Mutating a minibinder against an ArsR family regulator

The target is a bacterial DNA-binding transcriptional regulator of the ArsR family.

Target sequence: MTSSEERAGQDAEARADAFFHALADRTRRDILRRVLAGEHSVSTLAERYDMSFAAVQKHVAVLERAGLLTKRRVGRQALATGDVEAVRSMSAMLTELEGIWRGRVARMDDLLAEPSGPAAITEETTTAAPTTEKD

Starting binder sequence: SSEARQRAVLSAFLTLLEEARERMEAEGESSEEDFERIDRLRDEVEYAKENVGEDEEALESAFSSAMDFLYEDETTRDIRDILLSVLNQ

A model of the two together, with the target as the first chain:
């Protein structure tokens, strides 16, 4: 068996585990939303929460270690920005698996001759033409 | 590659289930039946993860069961909302 292929699989598992562990905490989810929407100093983030600056720094560090945000220094400030590509990569993985899974569920419903629930059908209507045509 | 992504998602499901179980314990409002349900689900997901590429029915069952439970969970819905927010940007 190839050690390289096994290592790659283990790295993907580790990244997924780190992503979801980091987002289990409500404060970290709120921080991530903010830094995905725009750049923030850690000082500005700390003003939003009823906790110490050190506690907010720990939350930011967990998100950074999980690859969900990056920091850069501007003068004396550390500015945090959400890593949109890292989040998009996880989103794409889940979407791919949901597509495979949803296709099999739809086939199962046909074999069982039961009416599909409204939720099972709505996914078809949302796939129509999300195309953006910008010249 | 596909199997590696499937294992990663199932591992993520196990992490989310563990966190949910810990919240249930801390809140003290869950019944013994609720704990039995989540424990059975964890076992089902673990089995599917160990048998990726070998037991397709176990994979489908685990995904279906885990998704049903996780859609009921506020934390998981919130995470999914974040993940979806970057797909359309």
């Amino acid at each position: 068996m190839t050690s390289s292929e096994e290592r790659a699989g283990q790295d993907a598992e580790a990244r997924a585990d780190a992503f979801f562990h980091a987002l289990a905490d409500r404060t970290r989810r709120d921080i991530l939303r903010r830094v995905l929407a725009g750049e923030h100093s850690v000082s500005t983030l700390a003003e939003r929460y009823d906790m110490s600056f050190a506690a907010v720094q720990k939350h930011v560090a967990v998100l950074e270690r999980a690859g969900l945000l990056t920091k850069r220094r501007v003068g004396r400030q550390a500015l945090a920005t959400g890593d949109v590509e890292a989040v998009r990569s996880m989103s794409a993985m889940l979407t791919e698996l949901e597509g495979i899974w949803r296709g099999r569920v739809a086939r199962m419903d046909d074999l069982l001759a039961e009416p599909s629930g409204p939720a099972a059908i709505t996914e078809e209507t949302t796939t129509a033409a999300p195309t953006t045509e910008k010249d | 590659s596909s199997e590696a992504r499937q294992r990663a998602v199932l591992s993520a499901f196990l992490t989310l289930l563990e966190e949910a179980r810990e919240r249930m314990e801390a809140e003290g409002e869950s019944s013994e039946e609720d704990f039995e349900r989540i424990d059975r689900l964890r076992d089902e997901v673990e089995y599917a993860k160990e048998n990726v590429g070998e037991d397709e029915e176990a994979l489908e069952s685990a995904f279906s069961s885990a998704m049903d439970f996780l859609y009921e969970d506020e934390t998981t819905r919130d995470i999914r909302d974040i993940l979806l927010s970057v797909l359309n940007q």

All structures here, and all verdicts on whether a mutation strengthens, weakens or maintains binding, are computed rather than measured.

The first mutant changes binder isoleucine 79 to valine in helix 4, where the isoleucine rests against the target's Phe20 and Leu23. Predicted binding is reduced. The mutant has no reliable modelled pose, so its contacts are unknown, but valine is a carbon shorter and may underfill this hydrophobic spot. The starting design remains the incumbent, the best design so far.

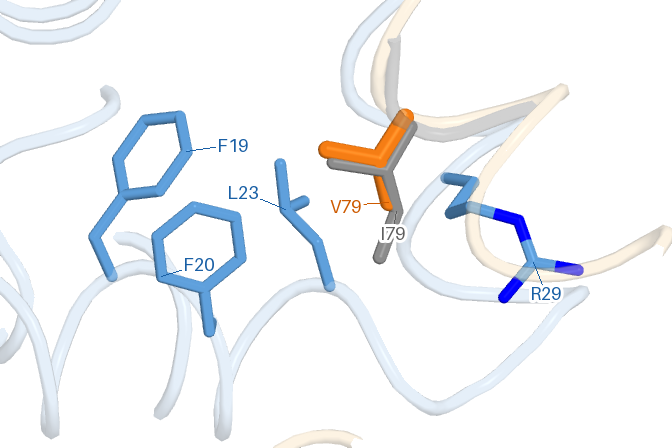
Isoleucine 79 to valine, with the old side chain in gray, the new one in orange, and target Phe19, Phe20, Leu23 and Arg29 in blue. Only one of the repeated predictions is pictured each time, with dashes for its possible hydrogen bonds; the text follows the consensus of the predictions, so the two can differ.

In helix 1, the binder's Ala12 lies against target Phe20. Mutating alanine 12 to glycine is predicted to be beneficial, and this mutant becomes the incumbent. Glycine only grazes target Ala16, Asp17 and Phe20, and binder Glu60 loses its salt bridge to target Arg104. The contacts do not explain the gain, though dropping the methyl group may let the helix sit closer.

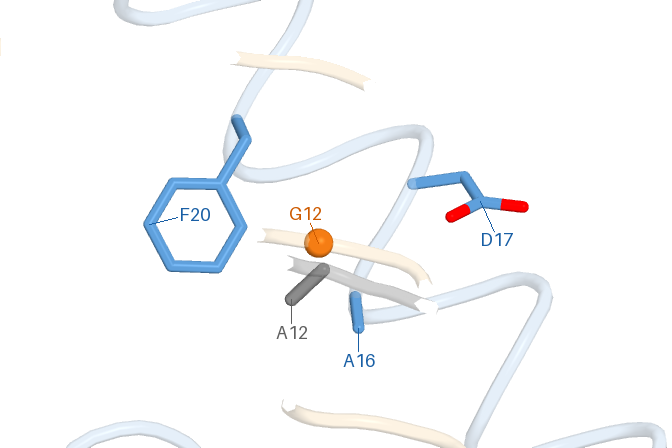
Alanine 12 to glycine, beside target Ala16, Asp17 and Phe20.

Valine 9 to phenylalanine enlarges a helix 1 residue that touches target Met93 and Leu97. Predicted binding is reduced. The ring meets target Leu94 and Leu97 but leaves Met93, and new polar contacts elsewhere do not compensate. This hydrophobic patch probably suits a compact side chain better than a rigid ring.

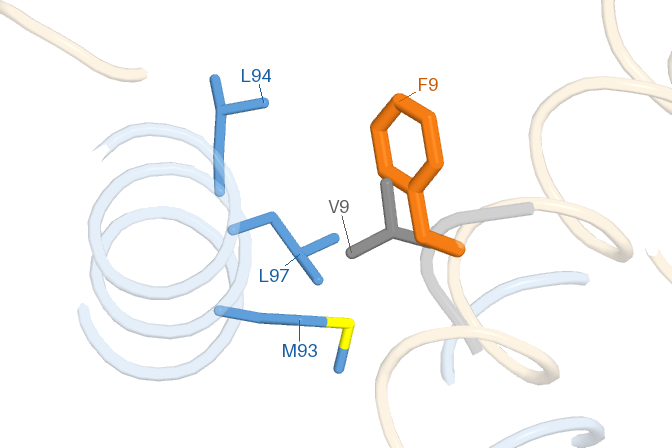
Valine 9 to phenylalanine, with target Met93, Leu94 and Leu97.

Binder Ile82, in helix 4, lies along target Arg29 and Arg33. Changing isoleucine 82 to glutamine is predicted to be strongly deleterious, and the mutant cannot be placed on the target with confidence. Arginine has a hydrocarbon stalk beneath its charged tip, which isoleucine likely covers better than a polar amide can.

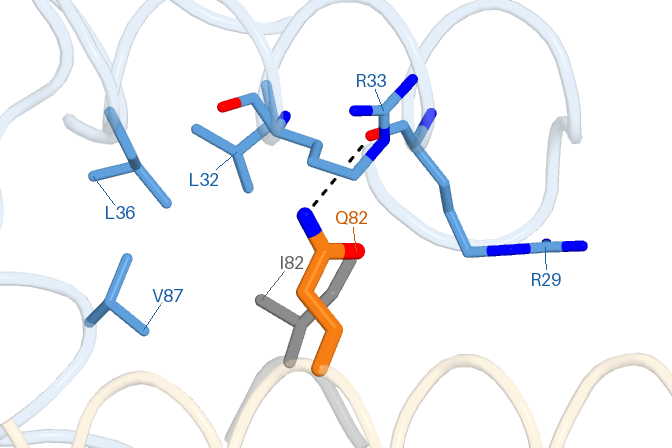
Isoleucine 82 to glutamine, among target Arg29, Leu32, Arg33, Leu36 and Val87.

The next mutant pairs alanine 4 to isoleucine in helix 1 with leucine 84 to tyrosine in helix 4. The alanine just brushes target Gly9, and the leucine has no lasting target contact. Predicted binding is improved, and both mutations join Gly12 in the incumbent. Ile4 settles against target Gly9, while Tyr84 still has no steady partner. Binder Arg23 gains a hydrogen bond to the backbone of target Ala24, and the salt bridge to target Arg104 returns. Isoleucine plausibly fills the space over the target's glycine, but this mutant cannot separate the two mutations.

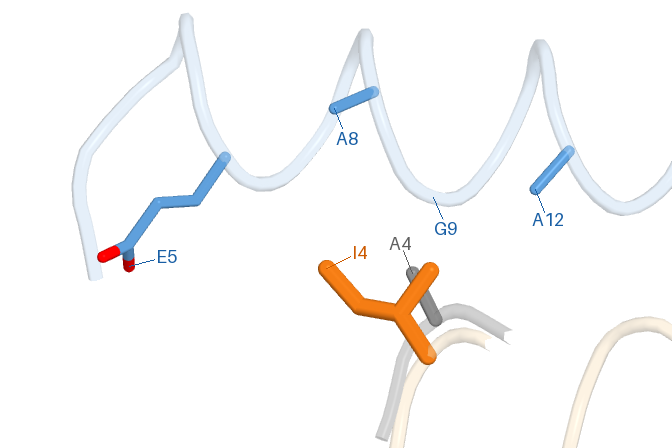
Alanine 4 to isoleucine, near target Glu5, Ala8, Gly9 and Ala12.

Leucine 83 to threonine alters a helix 4 residue that contacts target Phe19, Ser91 and Leu94, with a backbone hydrogen bond to Ser91. The mutation is predicted to be deleterious. Threonine still touches Ser91 and Leu94 but loses Phe19 and the hydrogen bond, and binder Val9 and Phe13 also lose packing. It seems too short and polar for this site.

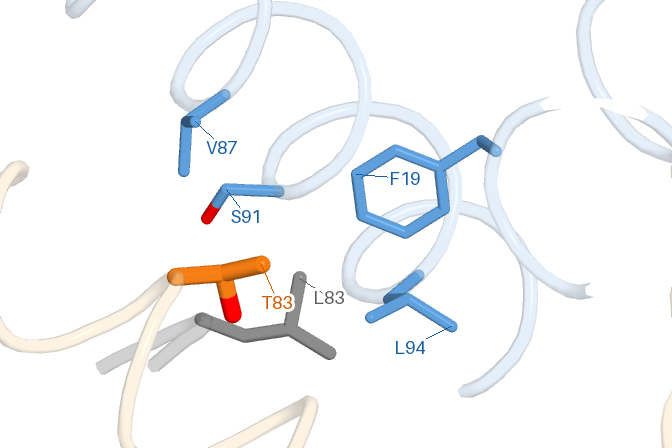
Leucine 83 to threonine, with target Phe19, Val87, Ser91 and Leu94.

Also in helix 4, binder Asp78 leans on target Arg29 and forms a salt bridge with it. With aspartate 78 to isoleucine, predicted binding is greatly reduced. No dependable pose emerges, but the likely cost is the loss of a negative charge beside the target's arginines.

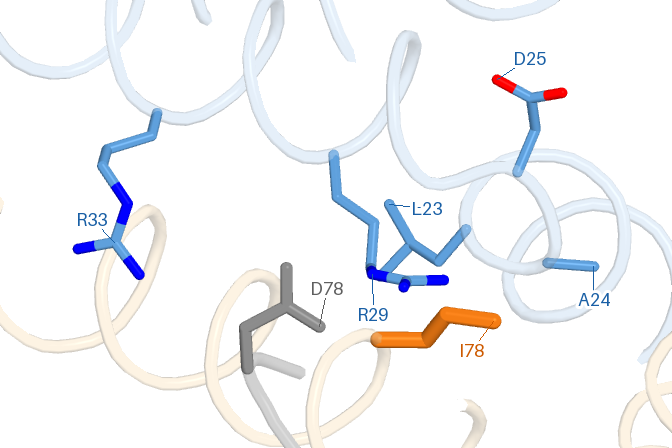
Aspartate 78 to isoleucine, overlaid on the incumbent's pose near target Leu23, Ala24, Asp25, Arg29 and Arg33.

A double mutant combines aspartate 78 to leucine with valine 86 to glutamate. The aspartate pairs with target Arg29, while the valine, further along helix 4, nestles among target Leu36, Val84, Val87 and Arg88. Together they are predicted to be strongly deleterious, and the pose is uncertain. Removing the salt bridge and putting a charge in a largely hydrophobic patch could each be responsible.

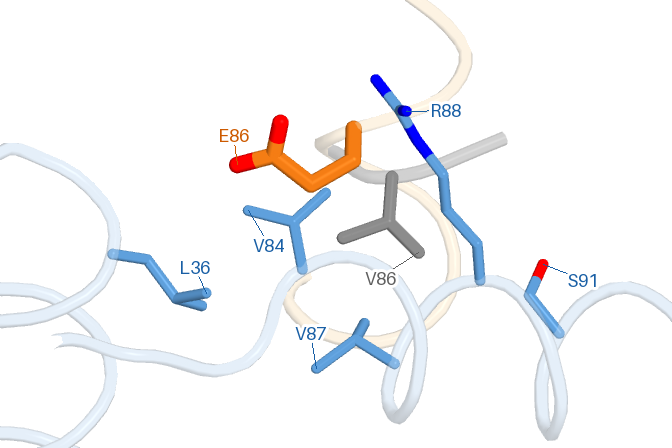
Valine 86 to glutamate, among target Leu36, Val84, Val87, Arg88 and Ser91.

From helix 2, binder Lys49 forms a salt bridge with target Glu13. Changing lysine 49 to serine reduces predicted binding. Serine makes no persistent target contact, presumably because it has neither the reach nor the charge to engage the glutamate.

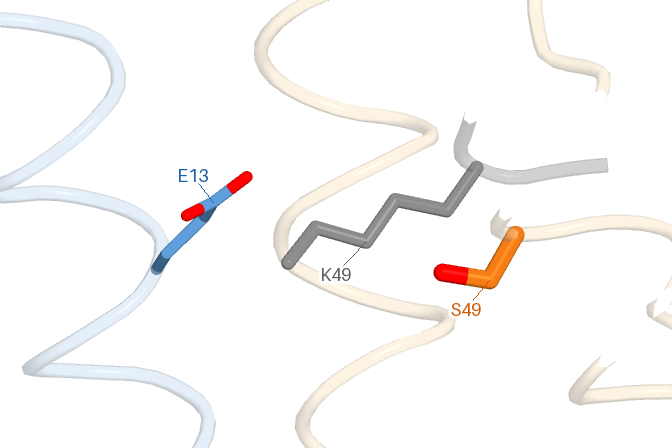
Lysine 49 to serine, with target Glu13.

Glutamate 19 to alanine trims a helix 1 residue that hydrogen bonds to target His21 and touches target Ala24. Predicted binding is essentially unchanged, and the incumbent stays. Alanine loses the hydrogen bond and only skims Ala24. That bond may be worth little because water can satisfy the same groups.

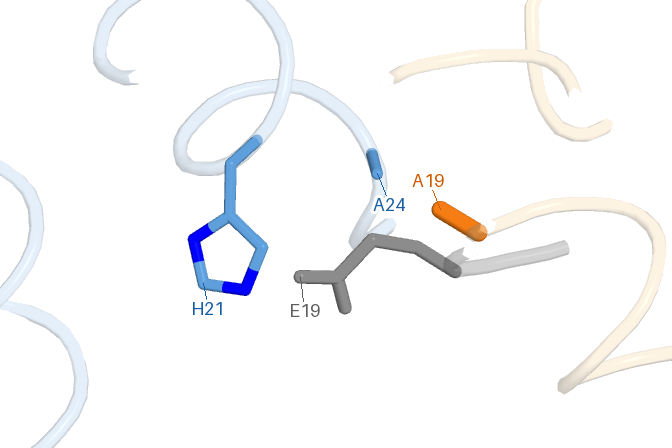
Glutamate 19 to alanine, beside target His21 and Ala24.

Near the start of helix 1, binder Ser2 makes glancing contact with target Ile100. Serine 2 to tryptophan is predicted to be neutral and is not carried forward. The ring spreads over target Glu96, Leu97 and Ile100, while binder Leu83 loses contact with target Leu94. Extra packing at the edge may simply be offset by looser packing elsewhere.

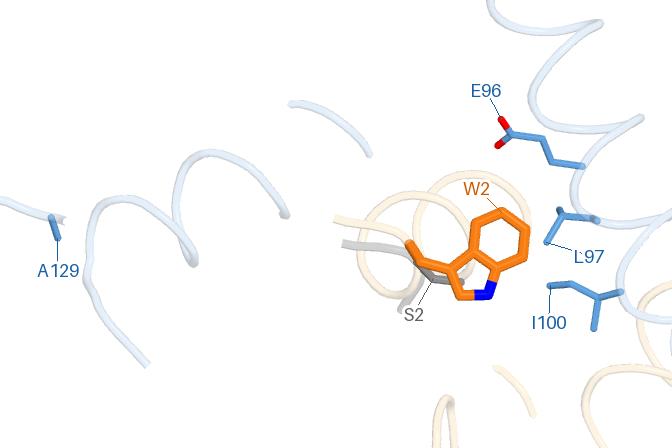
Serine 2 to tryptophan, near target Glu96, Leu97 and Ile100.

Aspartate 78 to tyrosine puts an aromatic ring in place of the charged partner of target Arg29. Predicted binding is sharply reduced. Tyrosine still lies against Arg29 but cannot form the salt bridge, and binder Ile79, Leu83 and Val86 each lose some packing. Alongside the isoleucine and leucine mutants, this suggests that bulk cannot replace charge here.

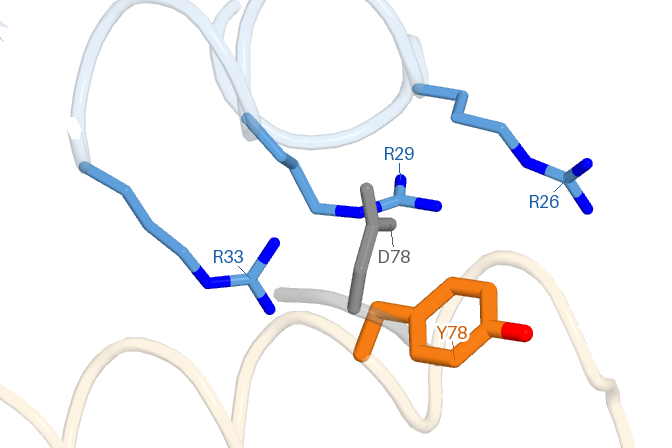
Aspartate 78 to tyrosine, with target Arg26, Arg29 and Arg33.

Glycine 12 to valine comes together with lysine 49 to tryptophan. In the incumbent, the glycine's backbone hydrogen bonds to target Asp17, and the lysine pairs with target Glu13. The combination is predicted to be highly deleterious. Valine contacts target Phe20, and tryptophan trades the salt bridge for packing and a hydrogen bond with Glu13. The binder shifts, and its Arg5 and Ala8 lose packing. Valine may wedge helix 1 outward, although the lost charge could matter too.

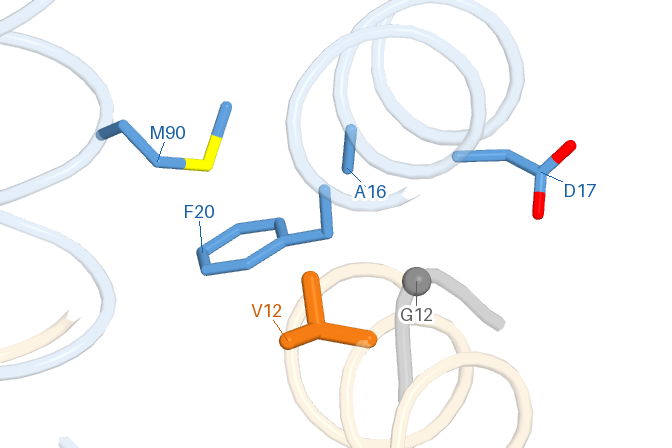
Glycine 12 to valine, near target Ala16, Asp17, Phe20 and Met90.

Isoleucine 4 to threonine changes the helix 1 residue that covers target Gly9. Predicted binding is reduced. Threonine makes only faint contact with target Gly9 and Ala12. Since binder Tyr84 is still present, this supports a contribution from Ile4 itself, probably through its larger hydrophobic surface.

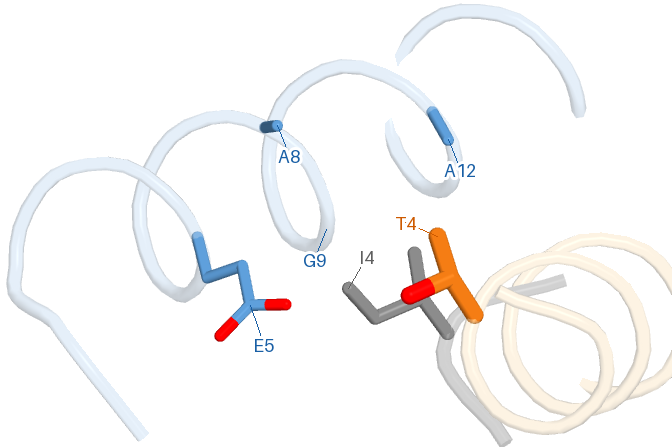
Isoleucine 4 to threonine, with target Glu5, Ala8, Gly9 and Ala12.

Binder Val86 sits among target Leu36, Val84, Val87 and Arg88, with a backbone hydrogen bond to Arg88. Valine 86 to tyrosine leaves predicted binding about unchanged, so the incumbent keeps valine. Tyrosine preserves the hydrogen bond and the packing with Leu36, Val84 and Val87. The site appears to have room for a ring without rewarding it.

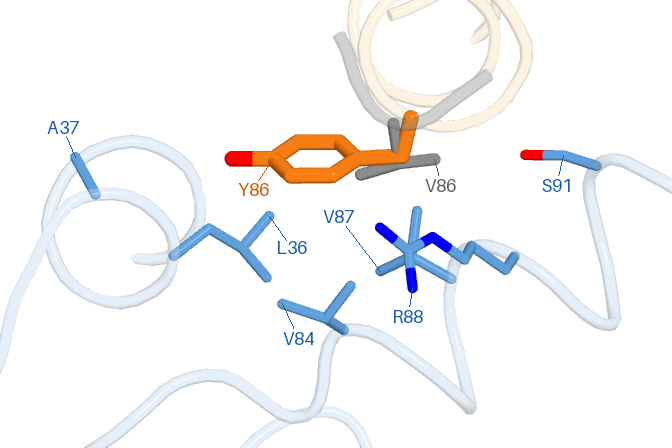
Valine 86 to tyrosine, among target Leu36, Val84, Val87 and Arg88.

In helix 1, the binder's Ala8 fits against the target's Ala12 and Glu13. Alanine 8 to tyrosine greatly reduces predicted binding. Tyrosine reaches target Ala12, Ala16 and Met93, but binder Arg5, Val9 and Phe13 lose packing with target Met93, Leu94 and Phe20, respectively. The ring likely makes its own contacts by crowding out those of its neighbors.

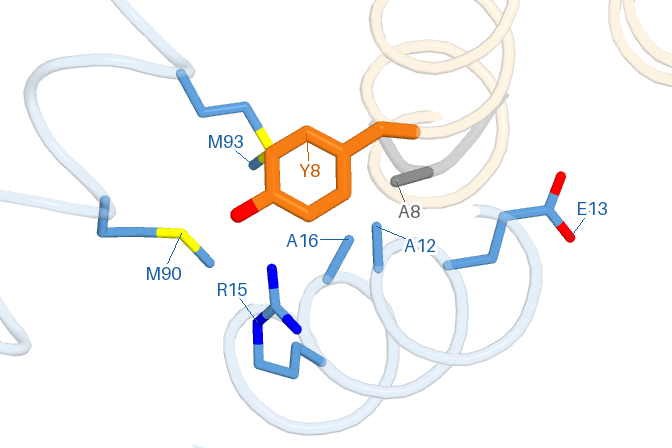
Alanine 8 to tyrosine, near target Ala12, Glu13, Ala16 and Met93.

Another helix 1 mutant joins valine 9 to methionine with glycine 12 to tyrosine. The valine touches target Met93, Leu94 and Leu97, and the glycine's backbone bonds to target Asp17. The pair is predicted to be strongly deleterious. Methionine retains Met93 and Leu97, and tyrosine meets target Phe20, but the pose moves and binder Ser11 loses its hydrogen bond to Asp17. Bulk at position 12 is again a suspect, though neither mutation is tested alone.

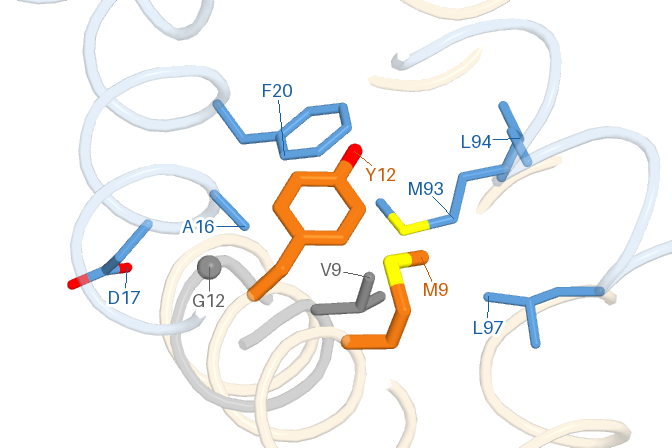
Valine 9 to methionine and glycine 12 to tyrosine, with target Ala16, Asp17, Phe20, Met93, Leu94 and Leu97.

Arginine 80 to leucine replaces a helix 4 residue that has no stable target contact in the incumbent. Predicted binding is greatly improved, and the mutant becomes the incumbent. Leucine itself only brushes target Leu94, but binder Leu59, Ile79 and Ile82 gain packing with target Leu97, Phe20 and Arg33, respectively, while helix 1 gives up some contacts. Removing a long, charged side chain beside a hydrophobic surface may let helix 4 seat better.

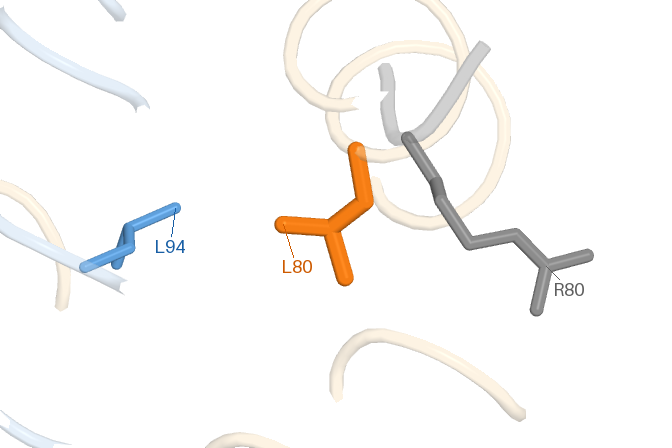
Arginine 80 to leucine, beside target Leu94.

This mutant is the best design overall, with predicted binding greatly improved over the start and a confidently modelled interface. It carries alanine 4 to isoleucine, alanine 12 to glycine, arginine 80 to leucine and leucine 84 to tyrosine.

Final binder sequence: SSEIRQRAVLSGFLTLLEEARERMEAEGESSEEDFERIDRLRDEVEYAKENVGEDEEALESAFSSAMDFLYEDETTRDILDILYSVLNQ

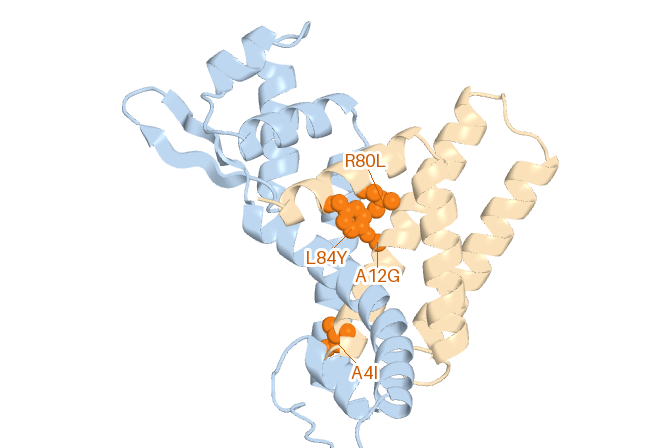
The final complex, with the target in pale blue, the binder in pale orange and the side chains that differ from the start as orange spheres.

For this target, the predictions favor a binder whose helices 1 and 4 fit closely. Helix 1 does best with a hydrophobic isoleucine at position 4, a compact valine at 9, and very small residues at 8 and 12, namely alanine and glycine. On helix 4, they favor Ile79 and Leu83 against the hydrophobic surface around target Phe20, Ile82 along target Arg29 and Arg33, and leucine over arginine at 80. Binder position 86 accepts valine or tyrosine.

They also favor a negative charge at binder position 78, facing target Arg29 and Arg33, and a positive one at 49, facing target Glu13. Binder positions 2 and 19 tolerate the mutations tried, and the value of Tyr84 is unresolved. The changes to avoid, by these predictions, are removing either of those charges, making the hydrophobic contacts of helix 4 shorter or more polar, and adding bulk where helix 1 lies closest to the target.